The target is an anti-anti-sigma factor from Saccharopolyspora.

Target sequence: MSATSTTFGLVPPQASPSGVQQAPDIPAPARGDRPQRRADHHGGALELRLDRPSSDTIVLAVHGEVDTSTVRRLRELLWHRLASCTGTVVLDLSAMTFVNTSGLHLLDQCQRRAEEHDISFRVVRDDQGLLLRLLDLADAHVRFLVHADLRSALSPR

Starting binder sequence: LKGLSKEEKKELRKKWRKKRNETMDAIDDVYIALLALADWFVKEFGVSKKDADKIKDAIMELYREAAKVVQIMEKQL

Predicted starting complex, target first:
């Protein structure tokens, strides 16, 4: 009956800091504005591609939806690379077609981890305004810079 | 690392970091390839959401365990 069974709470960072479940998804609340997307895909439609433009930089390109089920795949890779000897990790969301508060939480966690390990974490926004609207709606106190394109994110600044 | 000079330890850690990076790059490539294979398989054969989740959970667990092996090696240094 030990209440200190932290093994059961293997995801305590997820549970402890996430009081943000009340933040609404960027899509309309009825979800009717995306009915065909759910019908076309059997689960989260997410494609990942990894590029290595230099020995110190990786680019994880995301195509598709960043939601509760798909964000876990991103988190596994990003979490381990944000503690490695990579100098810069770029999350390229330019081809992202959906994002919700789980995606925002992941970005915040990635930035905090990057800071702990002296890694530069950079984000490229989608061209549909999905990320920027979510950030604005959440009144997010984000500590990462959002880049308009990959060229900007790959600049040393 | 017993009996090694400061310069010899520095060189050995540099070699380790290079090997570690190459290995993590390969692990990342496998992870992404397996996710792509799983997505193709689920779509092509009409796999249920429950079974699709089981496949992806296994892939994520494999990635965690592979990265953990590298971490265990690093802790020996």
């Amino acid at each position: 009956m030990s209440a200190t069974s932290t093994t059961f709470g293997l995801v305590p960072p997820q549970a402890s800091p996430s009081g943000v479940q009340q933040a609404p998804d960027i899509p309309a609340p009825a979800r009717g504005d995306r009915p065909q997307r759910r019908a076309d895909h059997h689960g989260g439609a997410l494609e990942l591609r990894l590029d290595r433009p230099s020995s110190d930089t990786i680019v994880l390109a995301v195509h598709g939806e960043v939601d509760t089920s798909t964000v876990r795949r991103l988190r596994e890779l990003l979490w381990h690379r944000l503690a490695s000897c990579t100098g810069t990790v770029v999350l390229d969301l330019s081809a992202m077609t959906f994002v919700n508060t789980s995606g925002l939480h992941l970005l915040d966690q990635c930035q905090r981890r990057a800071e702990e390990h002296d890694i530069s974490f950079r984000v490229v926004r989608d061209d549909q305004g999905l990320l920027l609207r979510l950030l604005d709606l959440a009144d997010a106190h984000v500590r990462f810079l959002v880049h308009a394109d990959l060229r900007s994110a790959l600049s040393p600044r | 690392l017993k009996g090694l000079s400061k310069e010899e330890k520095k060189e050995l850690r540099k070699k380790w970091r290079k090997k570690r990076n190459e290995t993590m790059d390969a692990i990342d490539d496998v992870y992404i390839a397996l996710l792509a294979l799983a997505d193709w398989f689920v779509k092509e054969f009409g796999v249920s959401k429950k079974d699709a989740d089981k496949i992806k959970d296994a892939i994520m667990e494999l990635y965690r365990e592979a990265a953990k092996v590298v971490q265990i090696m690093e802790k020996q240094l």

Every structure and outcome here is a computer prediction, and none has been measured.

Problem: Binder Asp29 forms a salt bridge with target Arg52, and binder Ile32 rests on target Leu48, Leu50 and Leu77. What does D29P/I32E do?

Solution: It is predicted to be severely damaging, and the starting design remains the template. No reliable bound arrangement emerges. A charge among leucines and a proline within a helix could each be responsible.

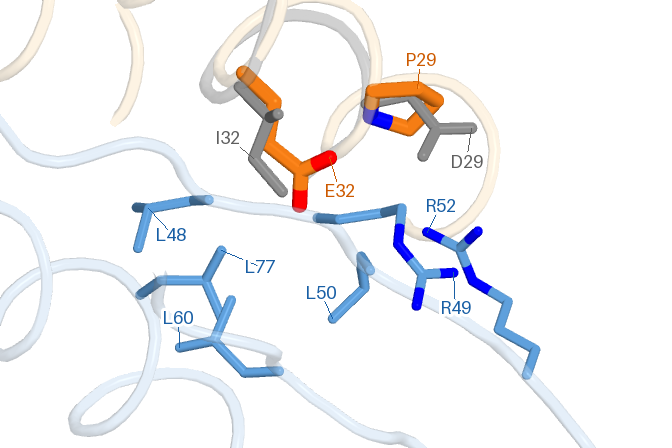
D29P/I32E near target Leu48, Leu50, Arg52 and Leu77, with old side chains gray, new ones orange and target residues blue. These views use one predicted model apiece and draw its polar contacts as dashes; the discussion ignores those that don't recur across predictions.

Problem: Binder Arg20 touches target Cys85, while binder Met60 lies against target Arg72, Arg73 and Glu76. How does R20V/M60L fare?

Solution: Predicted binding is essentially unchanged, so the template stays. Val20 has no steady partner, and Leu60 keeps Arg72 and Glu76, suggesting that another nonpolar side chain can serve at position 60.

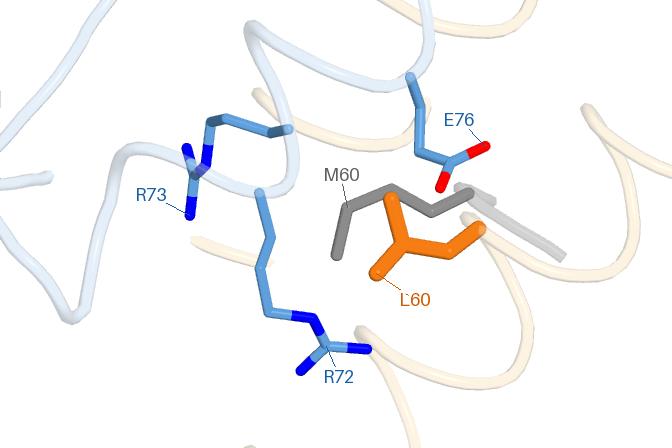
M60L with target Arg72, Arg73 and Glu76.

Problem: Binder Lys56 lies against target Arg73, positive beside positive. What follows from K56Y?

Solution: The replacement is predicted to boost binding, and this mutant becomes the template. Tyr56 still meets Arg73, probably preserving the packing without the repulsion. The binder shifts, bringing its Ile32 against target Arg49 and losing its Asp29 salt bridge.

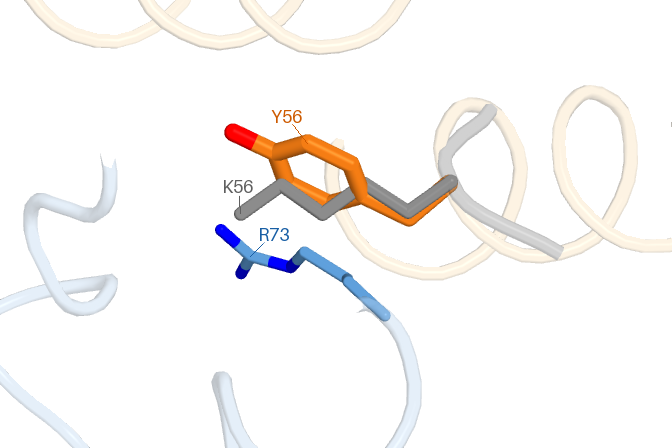
K56Y with target Arg73.

Problem: Binder Asp25 forms salt bridges with target Arg52 and Arg81. What happens when D25N removes its charge?

Solution: The mutant is predicted to be tolerated, with no clear gain, and is not kept. Asn25 hydrogen bonds to both arginines, and binder Asp29 regains Arg52. Together these may make up for the lost charge.

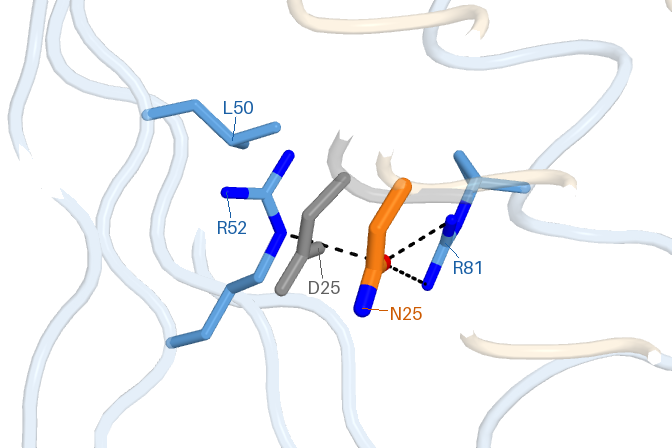
D25N with target Leu50, Arg52 and Arg81.

Problem: Binder Asp57 pairs with target Arg72. Does the extra length of D57E matter?

Solution: Predicted binding stays about level, and Asp57 is retained. Glu57 makes the same salt bridge, so this site seems to accommodate either acid.

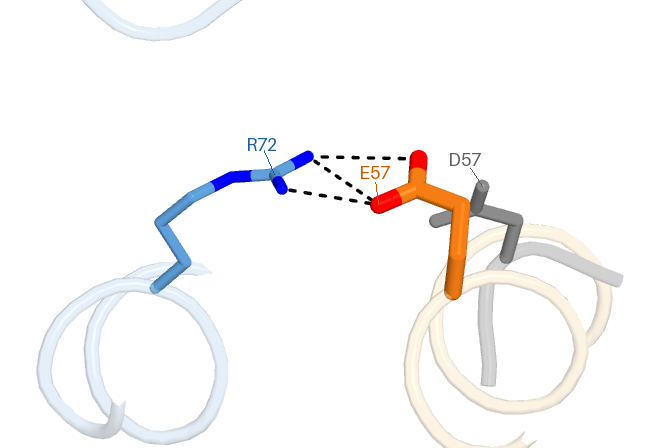
D57E with target Arg72.

Problem: On the binder's second helix, Tyr63 sits against target Glu76, Leu77 and His80. What is the effect of Y63W?

Solution: Predicted binding is sharply reduced, and the template stands. Trp63 touches the same residues, so its contacts do not explain the loss. The bulkier ring may seat the binder less well, since the pose moves.

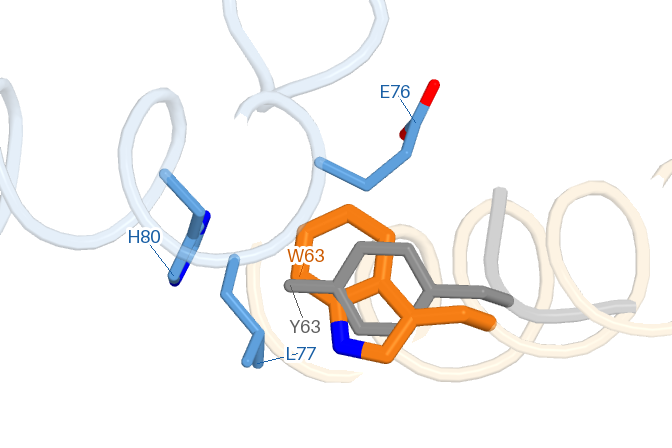
Y63W with target Glu76, Leu77 and His80.

Problem: Binder Ile32 now nestles against target Leu48, Arg49, Leu50 and Leu77. How does the neutral, polar replacement I32Q perform?

Solution: It is predicted to diminish binding drastically and is discarded. The binder again finds no dependable placement. With neither a new charge nor a proline involved, the likely cause is a polar group facing a hydrophobic patch.

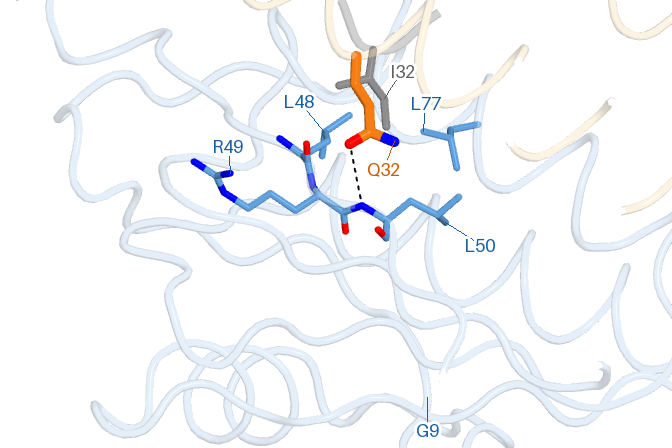
I32Q with target Leu48, Arg49, Leu50 and Leu77.

Problem: Binder Asp28 touches target Leu50 and Leu77 and pairs with target Arg81, while binder Ala67 meets target His80. What comes of D28E/A67P?

Solution: The pair is predicted to be damaging and is dropped. Glu28 adds a salt bridge to target Arg52 but leaves Leu77, and Pro67 still meets His80. The longer acid may fit poorly, or proline may distort the second helix.

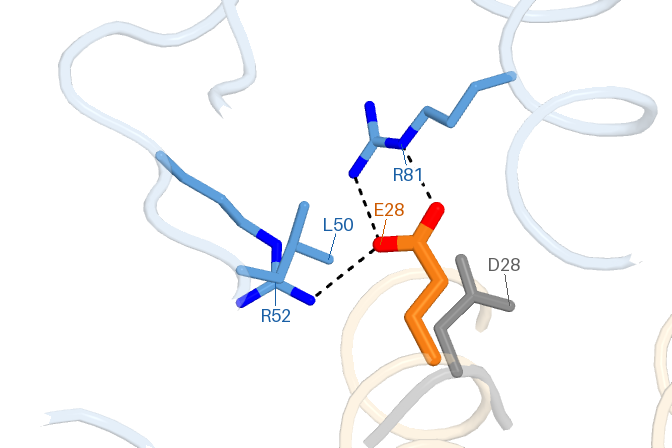
D28E with target Leu50, Arg52 and Arg81.

Problem: Binder Glu44 has no steady target partner, and binder Tyr63 contacts target Glu76, Leu77 and His80. What about E44A/Y63I?

Solution: This mutant is predicted to be tolerated without displacing the template. Ala44 remains unengaged, while Ile63 keeps Leu77 and His80. Position 63 apparently needs no aromatic ring and accepts a smaller hydrophobic group more readily than a larger one.

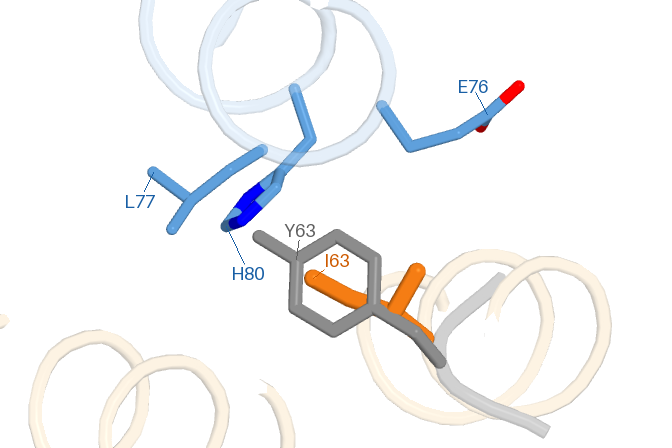
Y63I with target Glu76, Leu77 and His80.

Problem: Binder Lys43 only grazes target Arg37 and Ala45, and its neighbour Glu44 makes no lasting contact. Does K43R/E44K make a difference?

Solution: Predicted binding is effectively unchanged, as is the template. Arg43 brushes target His42 and Ala45, and Lys44 stays free. Both are probably too peripheral for these replacements to matter.

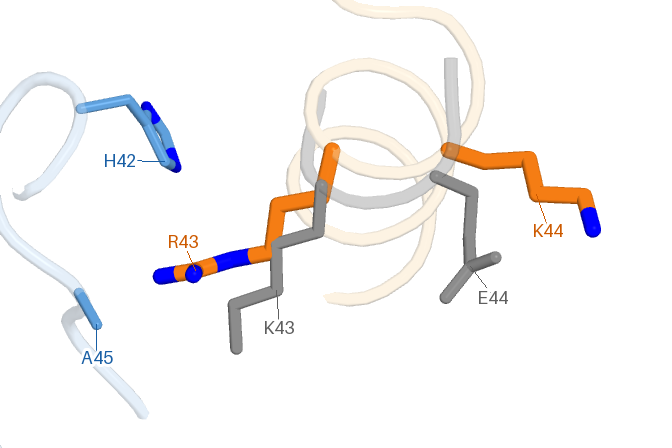
K43R/E44K with target His42 and Ala45.

Problem: Binder Asp28 lies by target Leu50, Leu77 and Arg81, whereas binder Val70 has no consistent target contact. What does D28H/V70A bring?

Solution: A large drop in binding is predicted, and neither replacement is kept. His28 touches all three residues, with a hydrogen bond to Arg81 replacing the salt bridge. Its ring may crowd the site, though Ala70 could also weaken the binder's own packing.

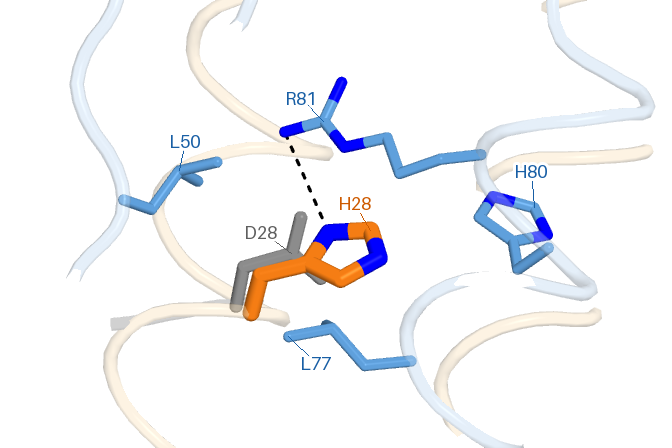
D28H with target Leu50, Leu77, His80 and Arg81.

Problem: Binder Asn21 touches target Arg52 and hydrogen bonds to the backbone of target Ser55. How does N21W compare?

Solution: Predicted binding is reduced, so Asn21 stays. Trp21 keeps the Ser55 bond and spreads across target Asp56, Thr57, Arg81, Ser84, Thr86 and Gly87. However, binder Ile32 loses target Arg49, so fitting the ring may compromise packing elsewhere.

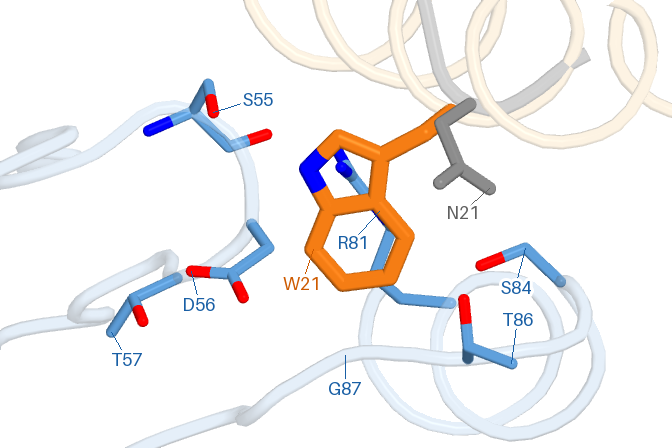
N21W with target Ser55, Asp56, Thr57, Arg81, Ser84, Thr86 and Gly87.

Problem: Binder Tyr31 hydrogen bonds to the backbone of target Arg73 and rests on target Glu76 and Leu77. Binder Lys43 skims target Arg37 and Ala45. What results from Y31Q/K43E?

Solution: The combination is predicted to diminish binding and is set aside. Gln31 keeps Leu77 and bonds to the Glu76 backbone and target Arg81, while Glu43 has no steady partner. Binder Met60, Tyr63 and Arg64 lose contacts, hinting that Tyr31 helps seat the second helix, although Glu43 may contribute.

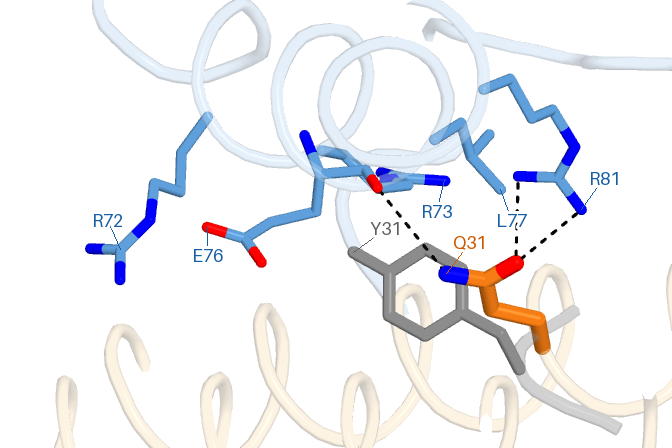
Y31Q with target Arg73, Glu76, Leu77 and Arg81.

Problem: Binder Asp25 bridges target Arg52 and Arg81. What happens with D25E, which lengthens it while keeping the charge?

Solution: The replacement is predicted to be damaging and is not adopted. Glu25 pairs only with Arg52, and binder Asp28 slips off target Leu77. Since asparagine is tolerated here, length seems to matter more than charge.

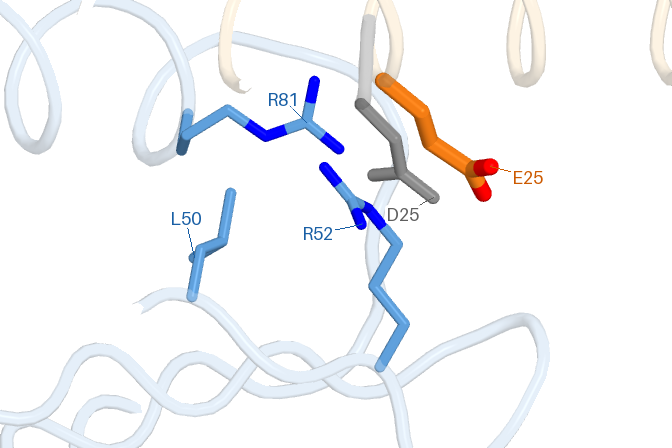
D25E with target Leu50, Arg52 and Arg81.

Problem: Binder Asp28 pairs with target Arg81 beside target Leu50 and Leu77, and binder Asp39 scarcely reaches target Gly44. What does D28S/D39N do?

Solution: Predicted binding is improved, and both replacements enter the template. Ser28 hydrogen bonds to Arg81, and Asn39 to the backbone of target Leu46. The gain could come from having a small, uncharged residue near the leucines, from the new backbone bond, or from both.

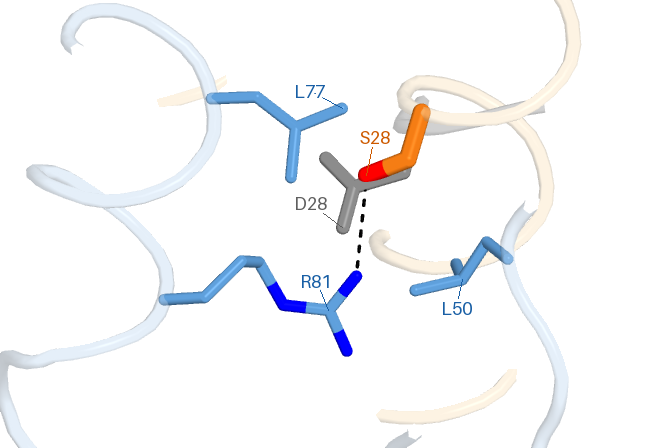
D28S with target Leu50, Leu77 and Arg81.

Problem: Binder Lys19 has no regular target contact, and binder Asn21 leans on target Arg52. How does K19F/N21D turn out?

Solution: The mutant is predicted to be advantageous and becomes the template. Asp21 hydrogen bonds to target Thr86, and its charge may suit the nearby arginines. Phe19 finds no steady partner, but an indirect contribution cannot be excluded.

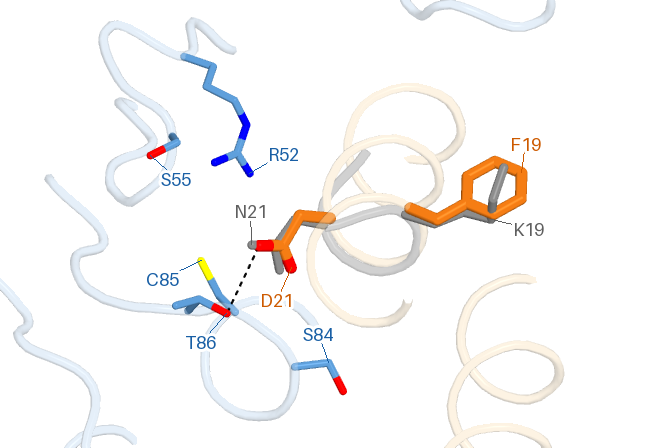
K19F/N21D with target Arg52, Ser55, Ser84, Cys85 and Thr86.

Problem: Binder Asp21 bonds to target Thr86, while binder Asp25 touches target Leu50 and pairs with target Arg52 and Arg81. What is the effect of D21H/D25F?

Solution: Predicted binding is greatly reduced, and the template holds. His21 bonds to Arg52, and Phe25 lies on target Leu50, Asp51 and Arg52. The salt bridges vanish, and binder Met24 and Ser28 also lose Arg81. The two rings probably disrupt this polar network, though their separate effects are unknown.

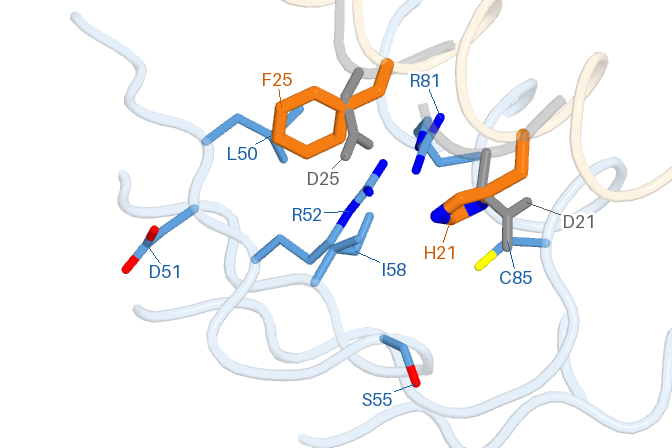
D21H/D25F with target Leu50, Asp51, Arg52 and Arg81.

The best design carries K19F/N21D/D28S/D39N/K56Y. It is predicted to bind far better than the starting design, and its interface is modelled with confidence.

Final binder sequence: LKGLSKEEKKELRKKWRKFRDETMDAISDVYIALLALANWFVKEFGVSKKDADKIYDAIMELYREAAKVVQIMEKQL

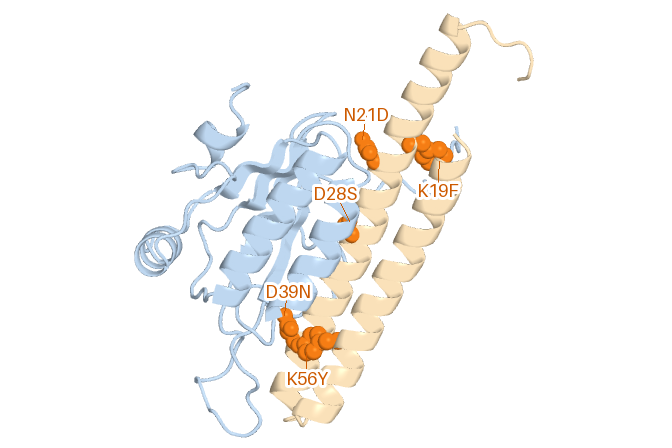
The final complex, with the target pale blue, the binder pale orange and side chains that differ from the start as orange spheres.

The predictions favor a hydrophobic centre, with binder Ile32 on target Leu48, Leu50 and Leu77, and binder Tyr31 alongside on Leu77 and the backbone of target Arg73. Next to this, they favor short polar side chains on the binder: aspartate or asparagine at 25 for target Arg52 and Arg81, and serine at 28 for Arg81. Binder Asp21 and Asn39 add hydrogen bonds to target Thr86 and Leu46, although these two and Ser28 are each tested only with a second replacement.

On the binder's second helix, the predictions favor tyrosine over lysine at 56, against target Arg73. They accept either acid at 57 for target Arg72, methionine or leucine at 60, and tyrosine or isoleucine at 63 against target Leu77 and His80. They disfavor polar residues at 32, glutamate at 25 and tryptophan at 21 or 63. Less certainly, they also argue against larger side chains at 28, a ring at 25 and proline within either helix.